The target was the TRAM domain of the 23S rRNA (uracil(1939)-C(5))-methyltransferase RlmD from Francisella tularensis subsp. novicida.

Target sequence: MGRSRHHNKLKEGIFEAEITALSHDGRGIAKVDGKTTFIPFTLPGEVVKFEYTFTKAKFDEAKVVE

Starting antibody Fv, numbered sequentially along each chain: VH: EVQLVQSGAEVKKPGSSVKVSCKASGGTLSHISASWVRQAPGQGLEWMGGIISLVDDANYAQKFQGRVTITADESTSTAYMELSSLRSEDTAVYYCARYDVGPTPRYSWGQGTLVTVSS VL: NFMLTQPHSVSESPGKTVTISCTRSSGGIERMDVYWYQQRPGSAPTTVIYRDDTRQSGVPDRFSGSIDSSSNSASLTISGLKTEDEADYYCQSSDFSKSHLVFGGGTKLTVL

Computed backbone of the complex, before any changes:
Amino acid sequence: MGRSRHHNKLKEGIFEAEITALSHDGRGIAKVDGKTTFIPFTLPGEVVKFEYTFTKAKFDEAKVVE
Amino acid sequence: EVQLVQSGAEVKKPGSSVKVSCKASGGTLSHISASWVRQAPGQGLEWMGGIISLVDDANYAQKFQGRVTITADESTSTAYMELSSLRSEDTAVYYCARYDVGPTPRYSWGQGTLVTVSS
Amino acid sequence: NFMLTQPHSVSESPGKTVTISCTRSSGGIERMDVYWYQQRPGSAPTTVIYRDDTRQSGVPDRFSGSIDSSSNSASLTISGLKTEDEADYYCQSSDFSKSHLVFGGGTKLTVL
Repeated sequence: MGRSRHHNKLKEGIFEAEITALSHDGRGIAKVDGKTTFIPFTLPGEVVKFEYTFTKAKFDEAKVVE
Repeated sequence: EVQLVQSGAEVKKPGSSVKVSCKASGGTLSHISASWVRQAPGQGLEWMGGIISLVDDANYAQKFQGRVTITADESTSTAYMELSSLRSEDTAVYYCARYDVGPTPRYSWGQGTLVTVSS
Repeated sequence: NFMLTQPHSVSESPGKTVTISCTRSSGGIERMDVYWYQQRPGSAPTTVIYRDDTRQSGVPDRFSGSIDSSSNSASLTISGLKTEDEADYYCQSSDFSKSHLVFGGGTKLTVL
């Protein structure tokens, strides 16, 4: 079975990642399975639970799950 | 702490282009998340655009779309803003601003670069 | 696509308290997204408040930030006013859908 990539499909469920940087507009940045994900309202050093909201070719977008 | 140093003042003719640099020093920065903001004489702060070097993504305010190009060079920790087709109303101080990466982020501003467009 | 509206100017006497408002025109003002900048005459801006209510290091505790969802606004409050607080103050928020920053028009604070 070869590796399968679903970059354009919205991944479902709750995920966890560490925030390591900020975008110019203040969103937290995490790398999740090699892909950059923007997660608003987070700070570097936090480990957050999130769900995806958008999938794009270069990066994904997400929101924090409380 | 990170210090942002911008290139020096420039005097330009209408129709020309200007490229302003913004170099970070005094810290460890591996990627660039920066904005460019300008201020005409007697006016407020106006966002021009920003860049996220991690994904090579630049975003521009609609007013400047087509005239501004924002780039970054991670190897020198330097962001650039180039504004083309200059007009007299582009006379302003141009600022860069960027996050200092860390557990307690600090949002720092460069000293500003005066660009004067005169015939 | 929204705007941030600030009063053009405010004034108050030394030792008193002033509040500078920042009202978002459409959509909800989002918690942890508002920045406040101080600009003294002839100087570059400096960050006073980030993420709504957190002072950047070196900023006196007489500066505070807050959000009021019912009026869709953010506020910068400066207590114990000093003459060195005389400056222009800008709020800033973000439109994450466009990766854009939005600045308020600025407020000139005069300390009489």

All structures and binding outcomes were computational predictions, and none was measured.

## Trial 1

Heavy-chain A34S added a hydroxyl to a CDR-H1 alanine that grazed target H24. Predicted binding was far poorer, and the starting antibody remained the working design. No reliable complex was modelled, so the cause was unclear.

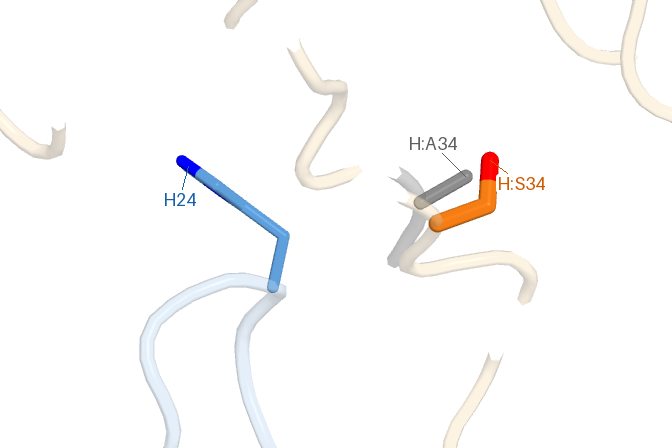
Heavy-chain A34S near target H24, with the old side chain gray, the new one orange and target residues blue. The close-ups each come from a single predicted structure, whose polar contacts are dashed; the text goes by what most predictions agree on, which may be fewer bonds.

## Trial 2

Heavy-chain H31M was combined with light-chain H100K/L101R. H31 had rested on target A21, while in CDR-L3, L101 lay against target D25 and H100 brushed it. The modelled hold loosened greatly, and the edits were dropped. No credible complex emerged, suggesting that added positive charge near D25 was not enough to offset the disruption.

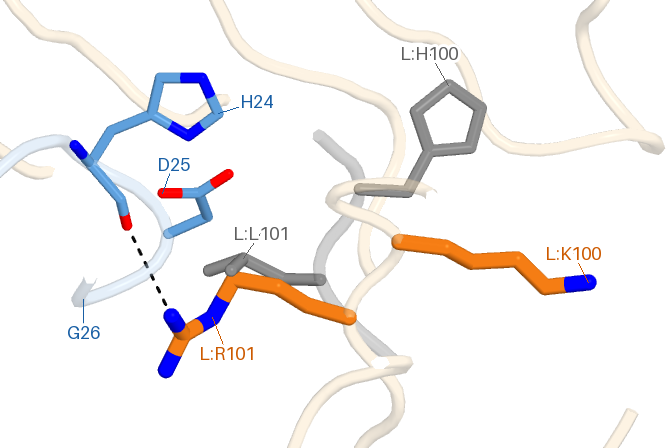
Light-chain H100K/L101R with target H24, D25 and G26.

## Trial 3

Heavy-chain P103Y replaced a CDR-H3 proline in marginal contact with target P44. Predicted binding was on par with that of the working design, which was retained. The tyrosine found no lasting partner, consistent with a peripheral position.

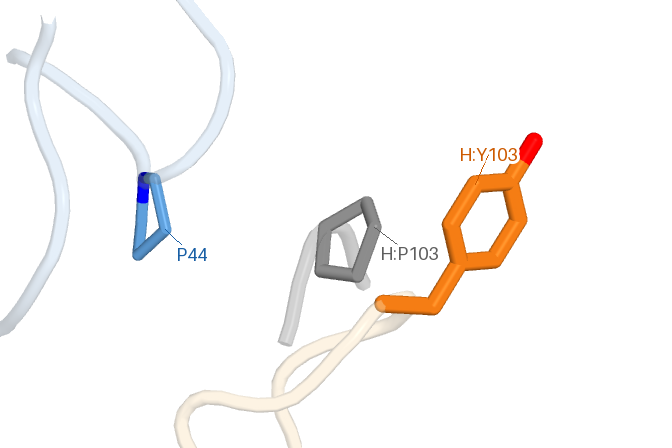
Heavy-chain P103Y with target P44.

## Trial 4

Light-chain D33A removed a CDR-L1 carboxylate that lightly touched target D25 and F41. The change helped in the prediction and entered the working design. The alanine settled against F41, and light-chain M32 and F96 gained contacts with target R27 and E61, respectively, although the light-chain S94 hydrogen bond to the D25 backbone was lost. Alanine probably relieved repulsion from D25 and gave the phenyl ring a nonpolar neighbor.

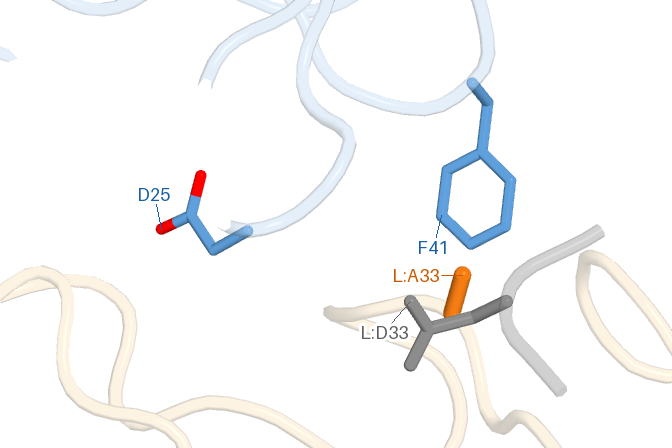
Light-chain D33A with target D25 and F41.

## Trial 5

Heavy-chain G50Q/I51L altered two CDR-H2 residues at the edge of target H24, and light-chain S94N altered one just touching target D25. The result was a large loss in computed affinity, and the variant was discarded. No dependable binding mode was found. Enlarging the glycine and serine may have crowded this target loop, but neither edit was tested alone.

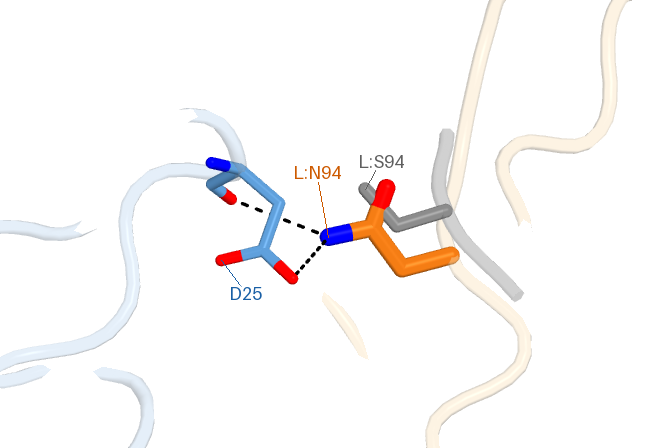
Light-chain S94N with target D25.

## Trial 6

Heavy-chain I52E placed an acid where isoleucine had contacted target S23, H24 and F38. Versus the working design, this variant was the weaker predicted binder and was not kept. The glutamate hydrogen-bonded to the backbone and side chain of H24, but lost F38 and came close to target D25. Repulsion between the two acids probably outweighed the new bonds.

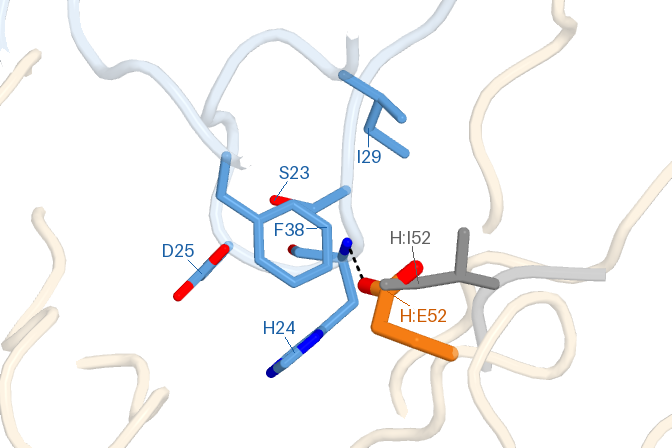
Heavy-chain I52E with target S23, H24, D25 and F38.

## Trial 7

Heavy-chain N59T accompanied light-chain R31M/R51Y. N59 had leaned on target H24, and R31 had skimmed target P40 and F41. R51, in CDR-L2, had hydrogen-bonded to the target backbone at G26 and T42 and lain along F41, T42 and L43.

Binding was expected to be poorer, so the working design stood. The tyrosine preserved the arginine's contacts, but the threonine scarcely reached H24, and heavy-chain I52 lost its contact there too. Weaker support for H24 may have contributed, although the edits could not be separated.

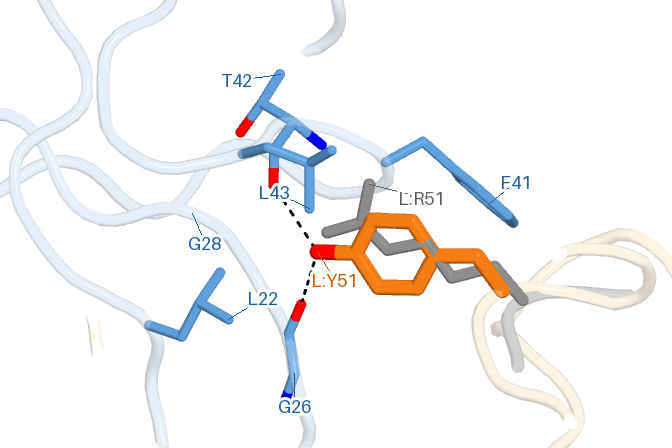
Light-chain R51Y with target G26, F41, T42 and L43.

## Trial 8

Light-chain M32V shortened a CDR-L1 residue that lay against target R27. The predicted hold loosened sharply, and the edit was rejected. No trustworthy complex was available to explain the loss, though valine's branching next to the backbone may have distorted the loop.

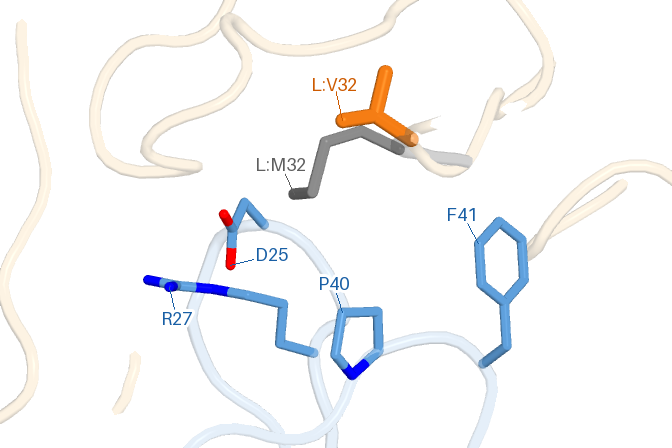
Light-chain M32V with target D25, R27, P40 and F41.

## Trial 9

Light-chain R51F replaced the arginine bonded to the backbone of target G26 and T42. Computed binding was far worse than that of the working design, and the arginine stayed. The antibody could not be placed reliably on the target. Phenylalanine's side chain cannot donate a hydrogen bond, which suggested that this position needed a polar group.

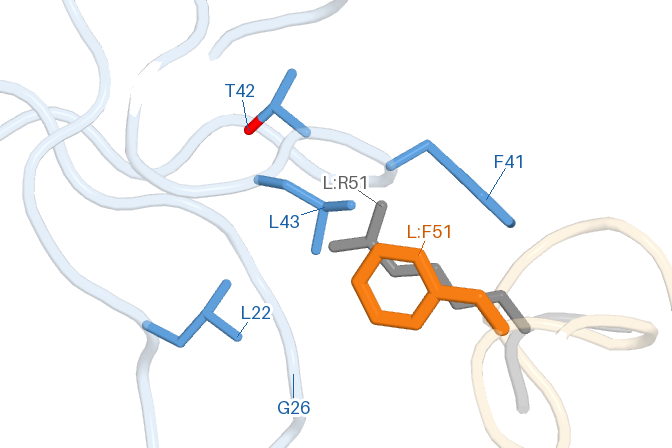
Light-chain R51F with target G26, F41, T42 and L43.

## Trial 10

Heavy-chain V55I was paired with light-chain F96Y. The valine had contacted target T36 and F59, and the phenylalanine target R27 and E61. The pair appeared to help in the model and was carried forward. Both residues kept their partners, and the isoleucine also reached target F38. Fuller coverage of this hydrophobic patch was a plausible reason, but the tyrosine may also have contributed.

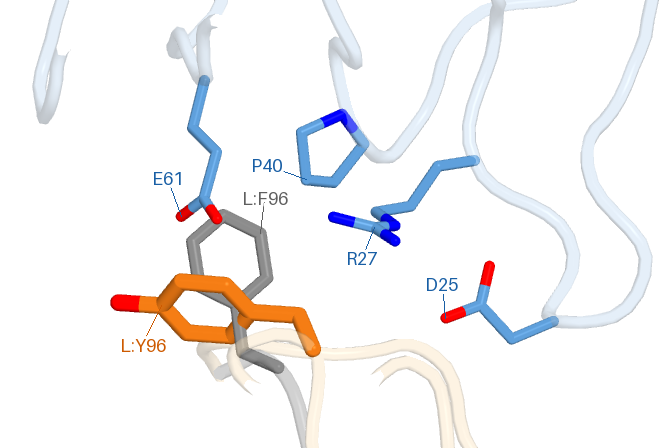
Light-chain F96Y with target D25, R27, P40 and E61.

## Trial 11

Heavy-chain P105W replaced a CDR-H3 proline resting on target L43, and light-chain S97D a serine grazing target K56 and E61. The prediction pointed, with some doubt, to a loss in affinity, and neither edit was adopted. The tryptophan contacted target L22 and L43, but the aspartate sat near E61, and light-chain R51 lost its bonds to the target backbone. Charge repulsion or displacement by the bulky ring could have been responsible.

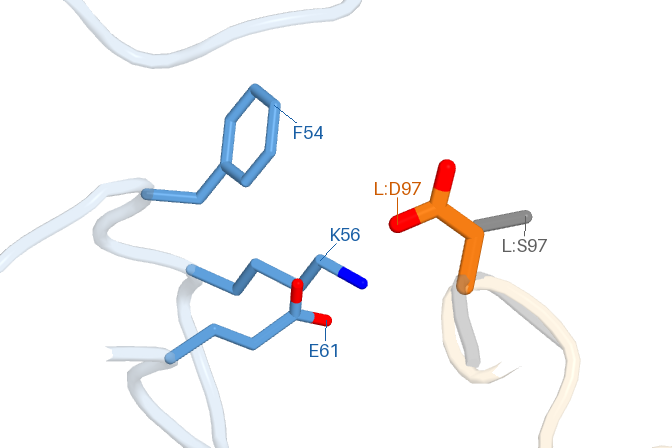
Light-chain S97D with target F54, K56 and E61.

## Trial 12

Heavy-chain S33A/I52T was combined with light-chain D53S. S33 had touched target S23 and hydrogen-bonded to the backbone of target L22. I52 had contacted target S23, H24, I29 and F38, whereas D53 had no stable partner. The variant was predicted to be the stronger binder and became the working design.

The alanine kept only the S23 contact, and the new light-chain serine stayed clear of the target. The threonine lay against S23 and hydrogen-bonded to the backbone and side chain of H24. It thus made the bonds seen with glutamate without bringing a charge near target D25, a likely benefit that this trial did not isolate.

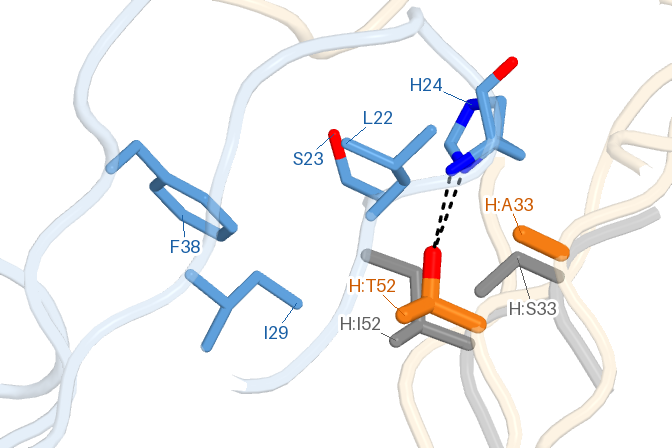
Heavy-chain S33A/I52T with target L22, S23, H24, I29 and F38.

## Trial 13

Heavy-chain N59Y enlarged a CDR-H2 residue that supported target H24. Binding was expected to be poorer, and the asparagine was retained. The tyrosine still contacted H24, but heavy-chain I55 lost target T36 while heavy-chain L54 gained target A21 and I29. The ring may have shifted CDR-H2 into a less favorable position.

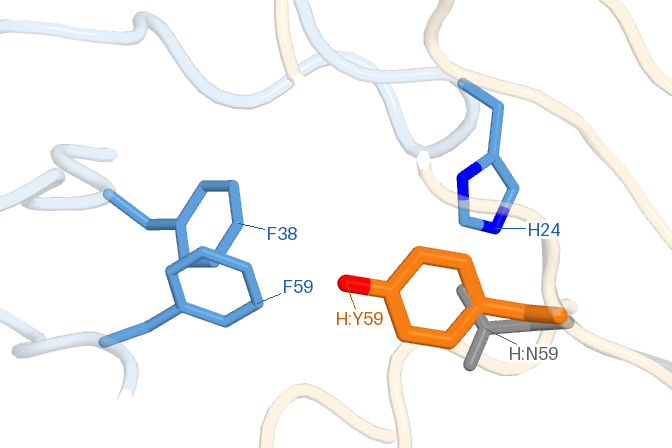
Heavy-chain N59Y with target H24, F38 and F59.

## Trial 14

Light-chain R51W/Y96W replaced the arginine bonded to target G26 and T42 and the tyrosine lying against target R27 and E61. The modelled hold was essentially unchanged, and the edits were set aside. W51 covered target F41, T42 and L43 without the backbone bonds, while W96 contacted target D25, R27, P40 and F41. Those bonds were therefore not indispensable, despite the phenylalanine result, and the broader rings may have compensated for them.

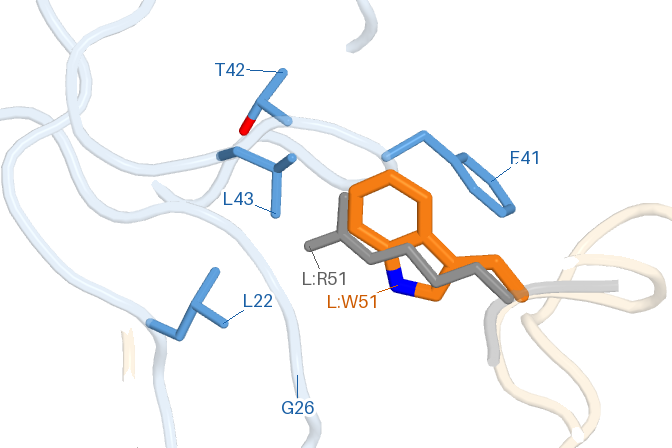
Light-chain R51W with target G26, F41, T42 and L43.

## Trial 15

Heavy-chain P105I accompanied light-chain R31K/Y96F. P105 had contacted target L43, R31 had brushed target P40 and F41, and Y96 had engaged target R27 and E61. Predicted binding roughly matched that of the working design, which stayed in place. The isoleucine and lysine made only glancing contacts, while the phenylalanine kept the tyrosine's partners and added target F54. Small gains and losses may have cancelled.

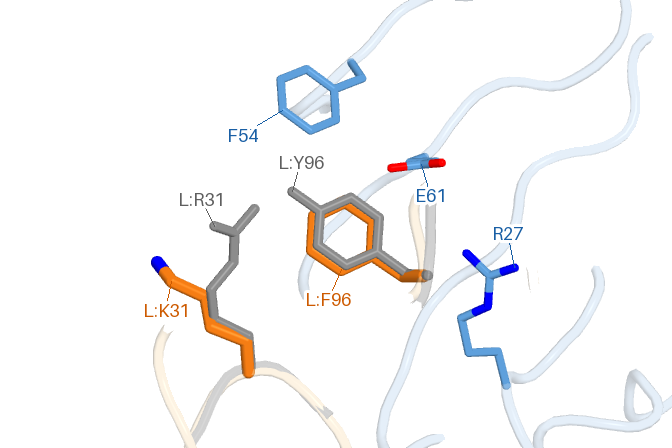
Light-chain R31K/Y96F with target R27, F54 and E61.

## Trial 16

Heavy-chain A33S/T52V was combined with light-chain Y96F. A33 had touched target S23, T52 had bonded to target H24, and Y96 had lain against target R27 and E61. The combination hurt predicted binding and was discarded.

The serine regained its bond to the target L22 backbone, but the valine touched H24 without bonding, and F96 lacked the backbone bond to R27. Since valine resembles threonine in shape, the result supported a role for the hydroxyl, although the accompanying edits prevented a firm assignment.

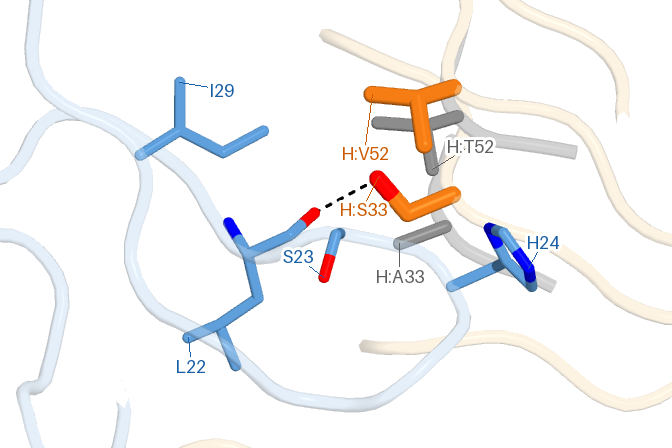
Heavy-chain A33S/T52V with target L22, S23, H24 and I29.

## Trial 17

Light-chain M32E replaced the methionine that now contacted target R27 and P40. It gave a slight gain in computed affinity and joined the working design. The glutamate only brushed target F41 and formed no salt bridge with R27, so the contacts did not explain the gain. Like methionine and unlike valine, it is unbranched near the backbone, which may have suited the loop.

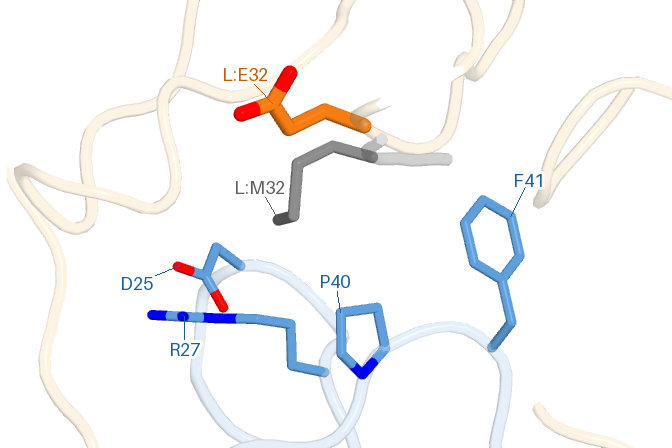
Light-chain M32E with target D25, R27, P40 and F41.

## Trial 18

Heavy-chain I51Y enlarged a residue in faint contact with target H24. The variant was predicted to bind about as well as the working design and was not adopted. The tyrosine made equally little contact, suggesting that this side chain pointed away from the interface.

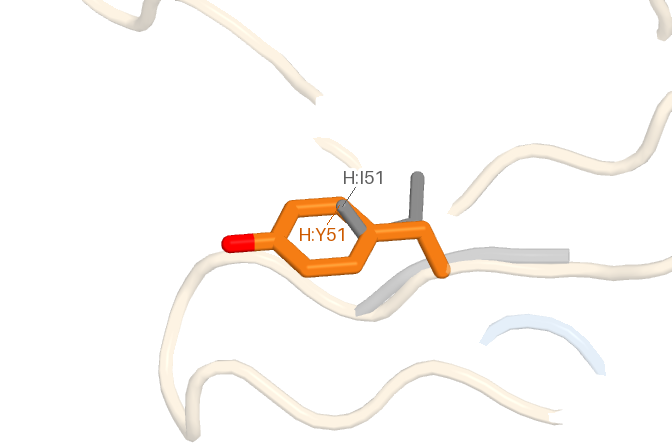
Heavy-chain I51Y, with no target residue close enough to be drawn.

## The final design

The best design carried heavy-chain S33A/I52T/V55I and light-chain M32E/D33A/D53S/F96Y. It was predicted to bind far better than the starting antibody, and its interface was modelled with confidence.

Final sequence: VH: EVQLVQSGAEVKKPGSSVKVSCKASGGTLSHIAASWVRQAPGQGLEWMGGITSLIDDANYAQKFQGRVTITADESTSTAYMELSSLRSEDTAVYYCARYDVGPTPRYSWGQGTLVTVSS VL: NFMLTQPHSVSESPGKTVTISCTRSSGGIEREAVYWYQQRPGSAPTTVIYRDSTRQSGVPDRFSGSIDSSSNSASLTISGLKTEDEADYYCQSSDYSKSHLVFGGGTKLTVL

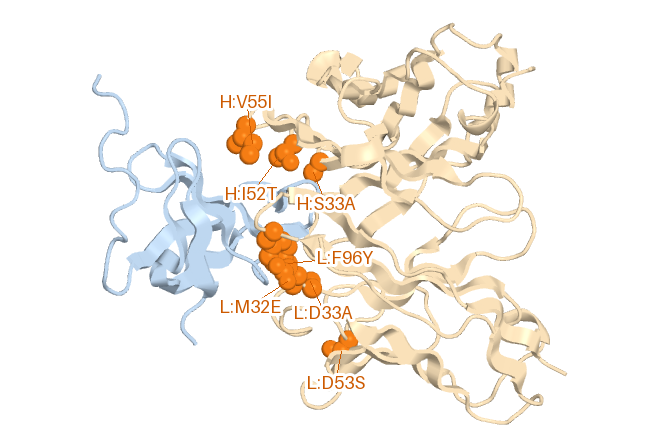
The final complex, with the target pale blue, the binder pale orange and side chains that differ from the start as orange spheres.

The predictions favored a binder that surrounded the target segment from L22 to R27. In the heavy chain, the preferred arrangement had a small, neutral hydrogen-bonding residue at position 52 and asparagine at 59, both against target H24, with Y99 spanning target L22, H24 and G26. Light-chain S99 bonded to target H24 and R27, L101 lay against target D25, and an aromatic residue at 96 covered R27.

Two hydrophobic patches completed the site. Target T36, F38 and F59 accommodated an aliphatic residue at heavy-chain 55. Target F41 and L43 were met by a small nonpolar residue at light-chain 33 and proline at heavy-chain 105, with light-chain R51 bonding to the nearby backbone.

The predictions disfavored acids close to target D25 and, less certainly, E61. They also disfavored valine at light-chain 32, phenylalanine at light-chain 51 and tyrosine at heavy-chain 59. New contacts appeared most useful when they neither brought like charges together nor displaced existing anchors.